# Mutants of a minibinder against a bacterial DUF488 domain-containing protein

The target was a bacterial DUF488 domain-containing protein.

Target sequence: MQSIAMIRIKRTYDPPARTDGRRFLVERLWPRGVKKEEMEMHAWIKEVAPSTPLRQWYGHEPERWPEFRRRYEKELSENEAAWAPILEAARKGPITLLFSARDTERNSAVVLRDFLERRVSRTKRIETKASRRGSSSAVHARGRTAMVSKGHHSARH

Starting binder sequence: MEDVDFSNEENKALVVDVIEYIYQMYEDIFPTYKEAREFFEKEVKKNKELRLFFAEEVYKGYQGQ

Backbone model:
Amino acid sequence: MQSIAMIRIKRTYDPPARTDGRRFLVERLWPRGVKKEEMEMHAWIKEVAPSTPLRQWYGHEPERWPEFRRRYEKELSENEAAWAPILEAARKGPITLLFSARDTERNSAVVLRDFLERRVSRTKRIETKASRRGSSSAVHARGRTAMVSKGHHSARH
Amino acid sequence: MEDVDFSNEENKALVVDVIEYIYQMYEDIFPTYKEAREFFEKEVKKNKELRLFFAEEVYKGYQGQ
């Protein structure tokens, strides 16, 4: 029985836990002071981070947070290749998005988690509907397998 | 490492990442992003040793070091 997707966010400086599932670093820069063996991560997907112009504009200004969220969600909607592997992992079990930002409530991982959670739910409903009709369509099975085996990041680091 | 010209538009992404690095790593000295950015503008851009130090730290961050 596949577990219900649970997407956590956690600072890179907090200790790993078995309940973290697959751990993805979603920061542009490797967190300073953290050794690779201590990270216990499945993948570093820096391509999913907000764009340089967006980060420069935001400047960690709290009053800009609602607009930052909207703009980053738009960037994500146009960048499926970067987050598709994360979404696929989330459908299979718990995952954790690792971030290093000082503000734990207003950061890109918060936005990415919320973005992915909505997509996990949407896909789950499509799969349930297809199963109830007794569909023999290979679309949902083939799409998942192909994306996992082909679209995953290269081991860049 | 060769010197870095932070006024060059080709280095815009590096500049943003350097300011983020300063903000992230020197919290006790620069509690706000504005303070980190001001330090970058007033000190780092003008000092070759600081330019090289922060650029190298960011490059290490790109490489997973």

All structures and binding outcomes here were predicted by computation, and none was measured.

1. The first mutant was M25K+G61E. Met25, in binder helix 1, lay against target Arg32, and Gly61, in helix 3, made a backbone hydrogen bond with target Trp30. Modeling suggested that the binder lost affinity. Glu61 kept that bond, but Lys25 placed a positive charge beside Arg32, a plausible source of repulsion. The starting design remained the parent sequence, which only a predicted gain could displace.

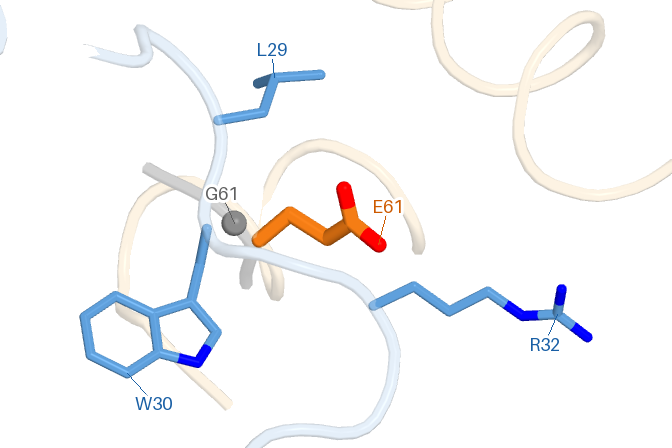
G61E near target Leu29, Trp30 and Arg32, with the old side chain gray, the new one orange and target residues blue. These views use one predicted model apiece and draw its polar contacts as dashes; the text goes by what most predictions agree on, which may be fewer bonds.

2. A13Y+G64K enlarged Ala13, which rested on target Thr52 from helix 1, and Gly64, a loop residue grazing target Trp30, Lys36 and Trp44. Adding these mutations was predicted to make binding much weaker. No reliable bound structure emerged. Either larger side chain might have crowded the interface, but their effects could not be separated.

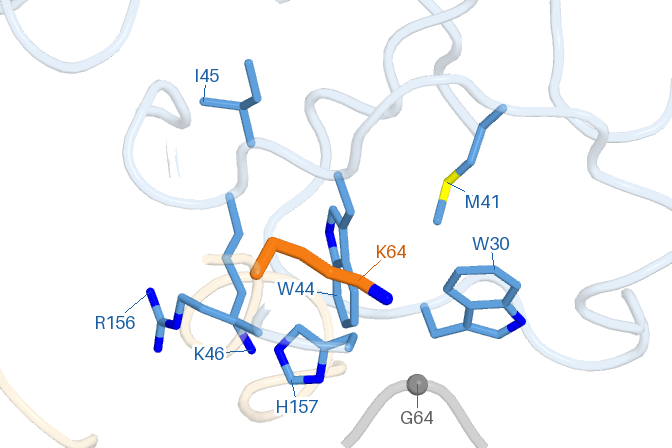
G64K, overlaid on the parent's pose, near target Trp30, Met41, Trp44 and Lys46.

3. K12L+D17A altered helix 1. Lys12 only brushed target Thr52 and Gln56, whereas Asp17 formed salt bridges with target Arg28 and Arg55 and touched Leu29. The computed outcome was a large loss of binding. The mutant could not be placed with confidence. Removing the carboxylate that paired with the arginines was the likelier cause.

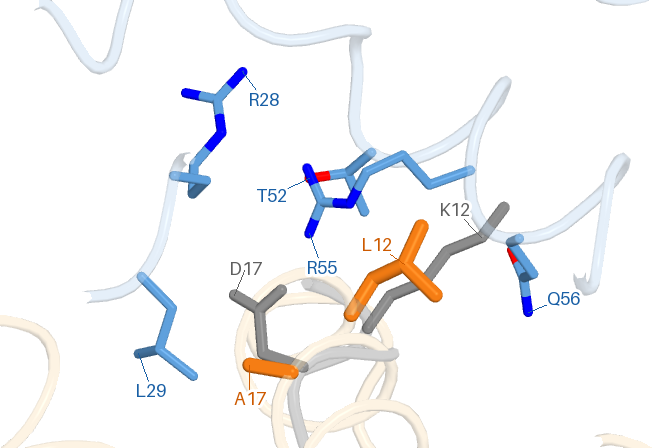
D17A and K12L near target Arg28, Leu29, Thr52, Arg55 and Gln56.

4. In E20F+Y23W, also in helix 1, both original residues lay against target His60. Glu20 hydrogen-bonded to it, and Tyr23 also contacted target Arg102, bonding to it through the backbone. Compared with the parent sequence, the mutant was expected to bind more weakly. Phe20 met target Ser100 and Ala101 instead, while Trp23 stayed against His60 and Arg102. Both hydrogen bonds disappeared, and the added aromatic surface apparently did not compensate.

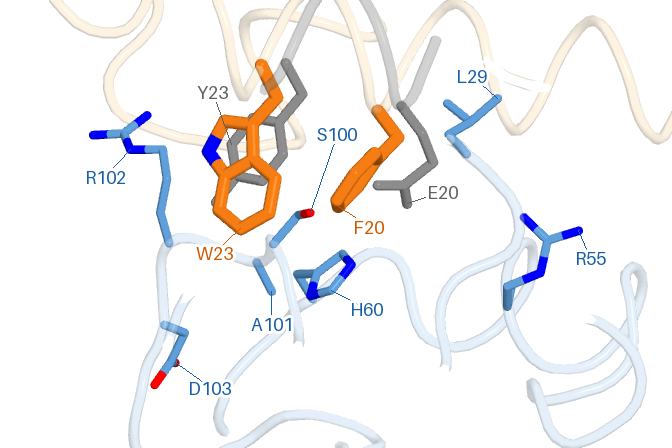
Y23W and E20F near target His60, Ser100, Ala101 and Arg102.

5. V16N+E27V replaced Val16, which sat in helix 1 against target Thr52, Arg55 and Gln56, and Glu27, a loop residue salt-bridged to target Arg102. Modeling pointed to a loss of affinity. The binding mode became uncertain. Polar asparagine may have been a poor substitute for valine's compact hydrocarbon, although the removal of the Glu27 charge confounded the comparison.

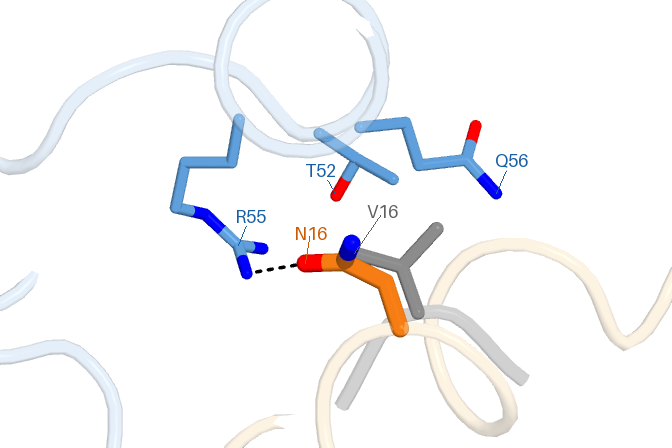
V16N near target Thr52, Arg55 and Gln56.

6. V16T+Y33L combined a mutation at the same valine with one at Tyr33, which reached from helix 2 to target Gly59 and His60. These mutations were predicted to weaken binding greatly. No dependable complex was obtained. Threonine has valine's shape but brings a hydroxyl, and leucine lacks tyrosine's flat ring; either difference could have mattered.

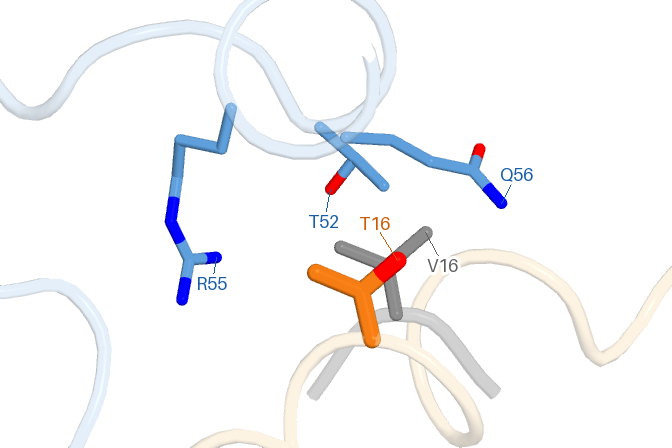
V16T near target Thr52, Arg55 and Gln56.

7. V16P+D17S changed the neighboring binder residues that together contacted target Arg28, Leu29, Thr52, Arg55 and Gln56. The modeled result was a large loss of binding. The binder had no well-defined position. Proline tends to disrupt a helix and serine cannot form salt bridges, so both were plausible causes.

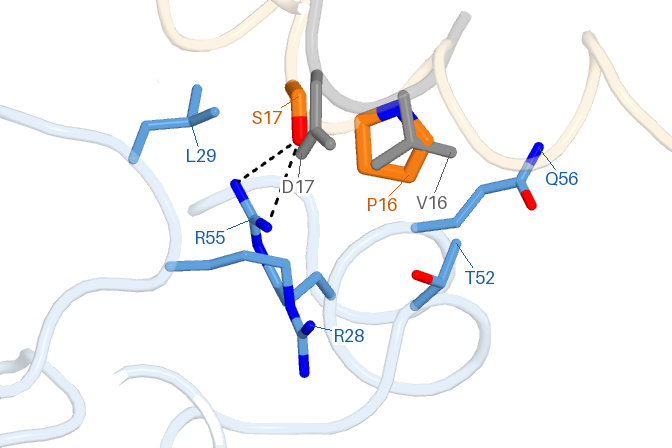
V16P and D17S near target Arg28, Leu29, Thr52, Arg55 and Gln56.

8. K12D+Q63K involved Lys12, in light contact with target Thr52 and Gln56, and Gln63 of helix 3, which skimmed target Lys36 and Trp44. The mutant and the parent sequence were predicted to bind about equally. Asp12 just reached Thr52, and Lys63 remained as marginal as the glutamine. Such peripheral positions seemed to tolerate changes of charge. Neither mutation was retained.

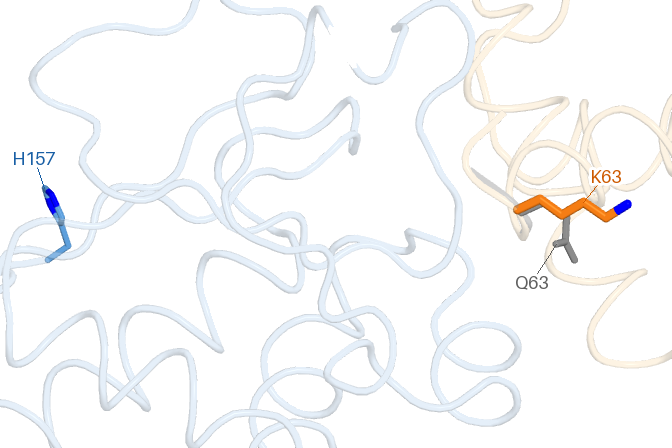
Q63K near target His157.

9. Y33K+Q65M removed the binder's ring beside target Gly59 and His60 and replaced the terminal Gln65, which had a backbone hydrogen bond with target Arg32. Modeling suggested that the binder lost much of its affinity. No trustworthy pose was found. Flexible, charged lysine probably imitated tyrosine poorly, though a contribution from Met65 could not be excluded.

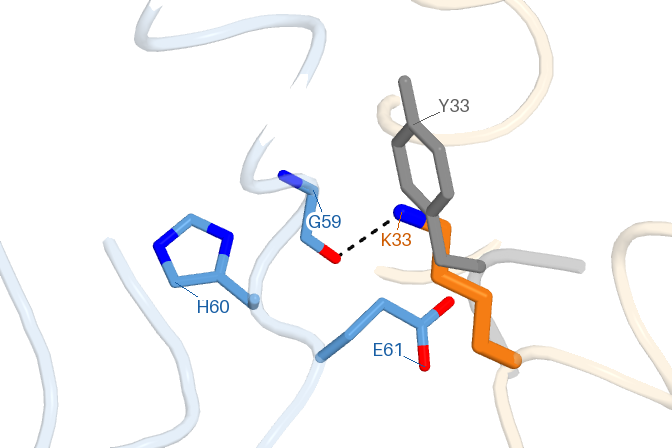
Y33K near target Gly59, His60 and Glu61.

10. M25E+Q65R changed Met25 and Gln65, both in contact with target Arg32. Adding the pair was expected to make binding tighter. Glu25 still lay along Arg32, while Arg65 lost the backbone bond and only grazed target Trp30 and Arg32. A negative charge near the arginine may have helped, although no salt bridge appeared and neither mutation was tested alone. This mutant became the parent sequence.

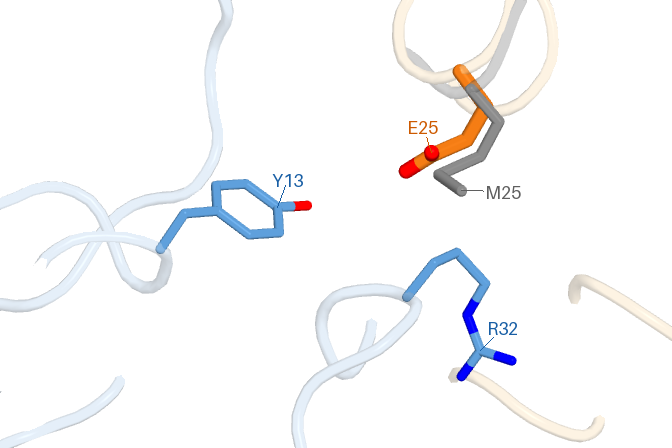
M25E near target Tyr13 and Arg32.

11. Q24E changed only Gln24 of helix 1, which hydrogen-bonded to the backbone of target Ser100. The predicted outcome was a gain in binding. Glu24 settled against target Ala101 and bonded to the backbone of Arg102 instead. A carboxylate is a strong acceptor for a backbone NH, which probably suited this target loop. The mutation was carried forward.

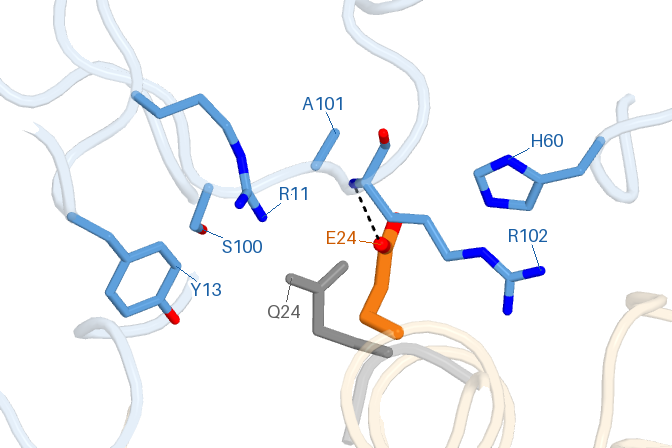
Q24E near target Ser100, Ala101 and Arg102.

12. Y33Q tested, by itself, the binder tyrosine that lay over target Gly59 and His60. Against the parent sequence, the mutant was computed to bind more weakly. Gln33 reached the same residues, but binder Glu20 no longer rested on His60 and gained a salt bridge with target Arg55. The ring evidently offered something glutamine could not, perhaps a broad face that organized the contacts around His60.

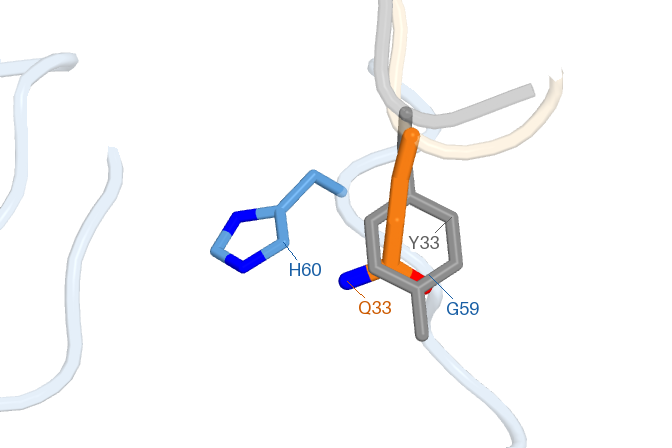
Y33Q near target Gly59 and His60.

13. Y23Q+G64M replaced Tyr23, which contacted target His60 and Arg102, and Gly64, at the fringe of target Trp30, Lys36 and Trp44. Modeling indicated a large loss of affinity. Met64 fitted against those fringe residues and target Met41, but Gln23 made no lasting contact. Binder Glu24 left Ala101, and binder Pro31 lost its backbone bond to Arg102. The new methionine contacts apparently could not offset disruption around that target loop, and may themselves have strained the fit.

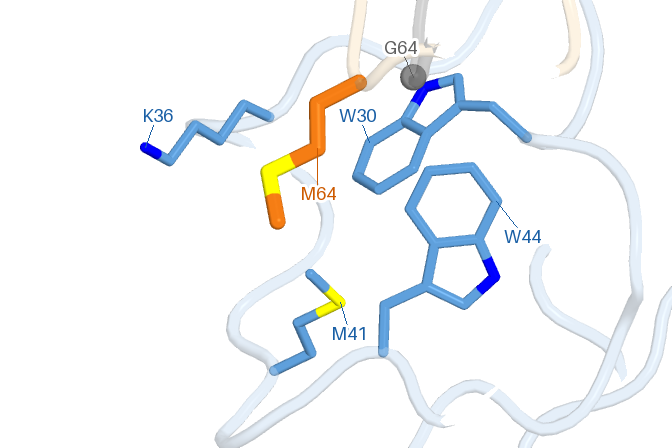
G64M near target Trp30, Lys36, Met41 and Trp44.

14. A13D put an acid in place of Ala13, which by then only grazed target Arg28 and Thr52. Adding it was predicted to leave binding essentially unchanged. Asp13 leaned on Thr52 but formed no salt bridge with Arg28, so the charge seemed to find little use. The parent sequence was kept.

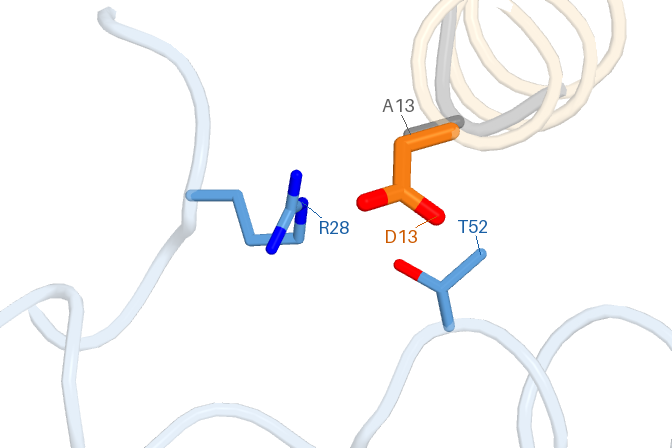
A13D near target Arg28 and Thr52.

15. D17L replaced the binder aspartate that lay against target Arg28 and formed salt bridges with it and Arg55. The computed outcome was a large loss of binding. No credible complex remained. Leucine is similar in size but uncharged, so this single mutation supported the inference, consistent with the alanine and serine mutants, that the carboxylate anchored the binder.

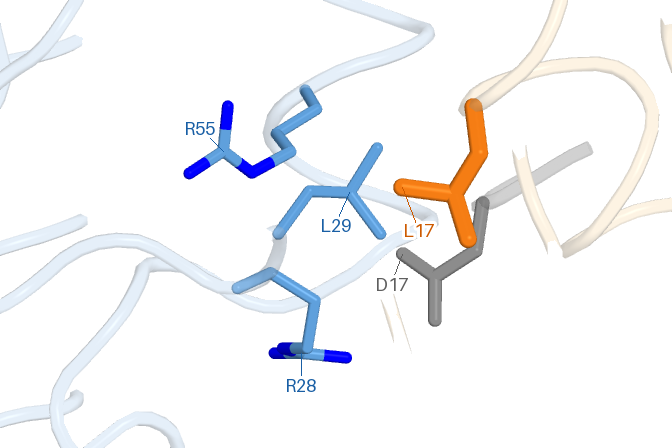
D17L near target Arg28, Leu29 and Arg55.

16. V16L lengthened the binder side chain lodged against target Thr52, Arg55 and Gln56. The mutant was predicted to bind less tightly than the parent sequence. Leu16 kept those partners, and binder Lys12 gained contacts with Thr52 and Gln56, so the contacts did not explain the result. Taken with the earlier mutants, it suggested a need for both valine's shape and its nonpolar character.

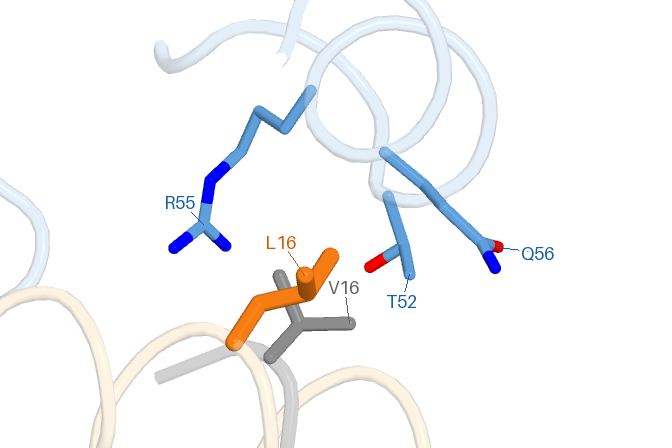
V16L near target Thr52, Arg55 and Gln56.

17. Y21R+E27G replaced Tyr21 of helix 1, which rested on target Arg32, and the loop residue Glu27, which lay against target Arg102. Modeling suggested that the binder gained affinity. Arg21 hydrogen-bonded to the backbone of target Trp30, binder Glu25 gained a hydrogen bond with target Tyr13, and Gly27 scarcely reached Arg102. The new bonds or a more flexible loop could have been responsible. Both mutations entered the parent sequence.

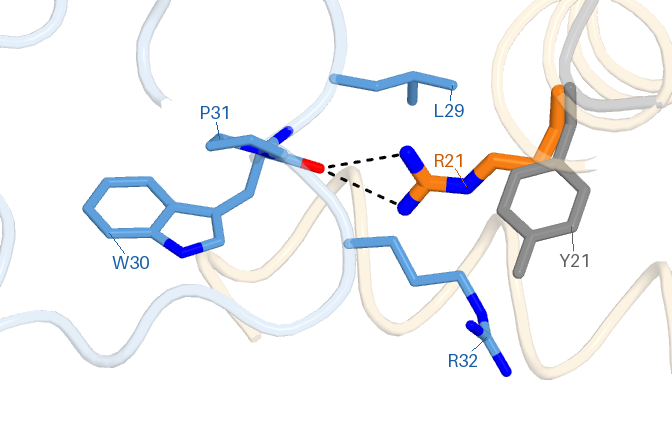
Y21R near target Leu29, Trp30, Pro31 and Arg32.

18. E24D+Y33D shortened Glu24, which touched target Ala101 and bonded to the Arg102 backbone, and removed the Tyr33 ring from target Gly59 and His60. These mutations were expected to make binding far weaker. The binder's placement was unresolved. Asp24 may have fallen short of the backbone, but losing Tyr33 had already appeared costly by itself.

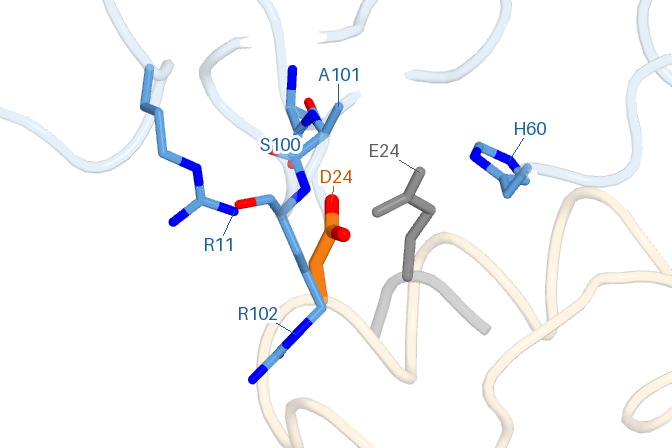
E24D, overlaid on the parent's pose, near target Ser100, Ala101 and Arg102.

19. E25R+Q63L reversed the charge of Glu25, which bonded to target Tyr13 and lay along Arg32, and replaced Gln63, in faint contact with target Lys36 and Trp44. The predicted outcome was a large loss of binding. Arg25 touched Tyr13 and bonded to the Arg32 backbone, while Leu63 stayed peripheral. The binder shifted, parting its Asp17 from target Arg28 and its Val16 from Thr52. As with Lys25, a positive charge near Arg32 was the likely, though unisolated, cause.

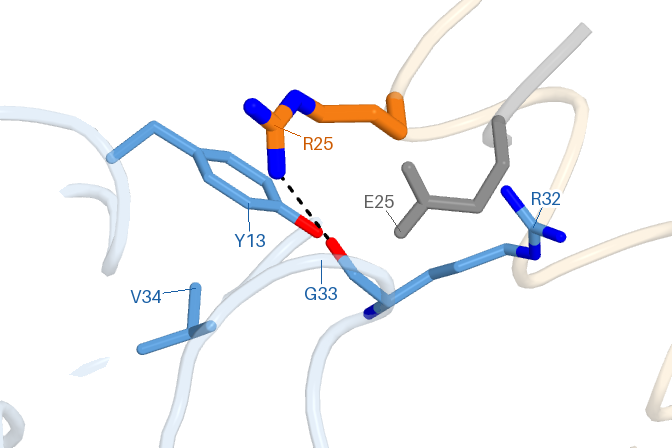
E25R near target Tyr13, Arg32, Gly33 and Val34.

The best design overall was mutant 17, carrying Y21R+Q24E+M25E+E27G+Q65R. It had a confidently modeled interface and was predicted to bind far better than the starting design.

Final binder sequence: MEDVDFSNEENKALVVDVIERIYEEYGDIFPTYKEAREFFEKEVKKNKELRLFFAEEVYKGYQGR

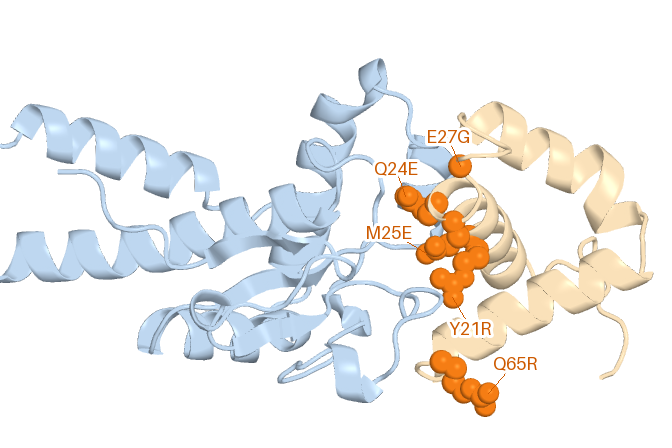
The final complex, with the target pale blue, the binder pale orange and side chains that differ from the start as orange spheres.

The predictions favored a binder that met this arginine-rich surface with well-placed acids: Asp17 between target Arg28 and Arg55, Glu24 at the target Arg102 backbone and, less certainly, Glu25 beside target Tyr13 and Arg32. They also favored compact, nonpolar Val16 against target Thr52 and Gln56, and aromatic Tyr33 over target Gly59 and His60. Paired mutations supported keeping Glu20 and Tyr23 at that histidine, and using Arg21, a donor to the target Trp30 backbone, together with Gly27. In helix 3, Glu57 paired with target Arg32, Val58 and Tyr62 contacted target Leu29, and Gly61 bonded to Trp30, though none was tested alone.

The predictions argued against removing the charge at binder position 17, replacing Val16 or Tyr33 and, more tentatively, placing a positive charge at 25 or a large side chain at 64. Charge changes at binder positions 12, 13 and 63 made little predicted difference.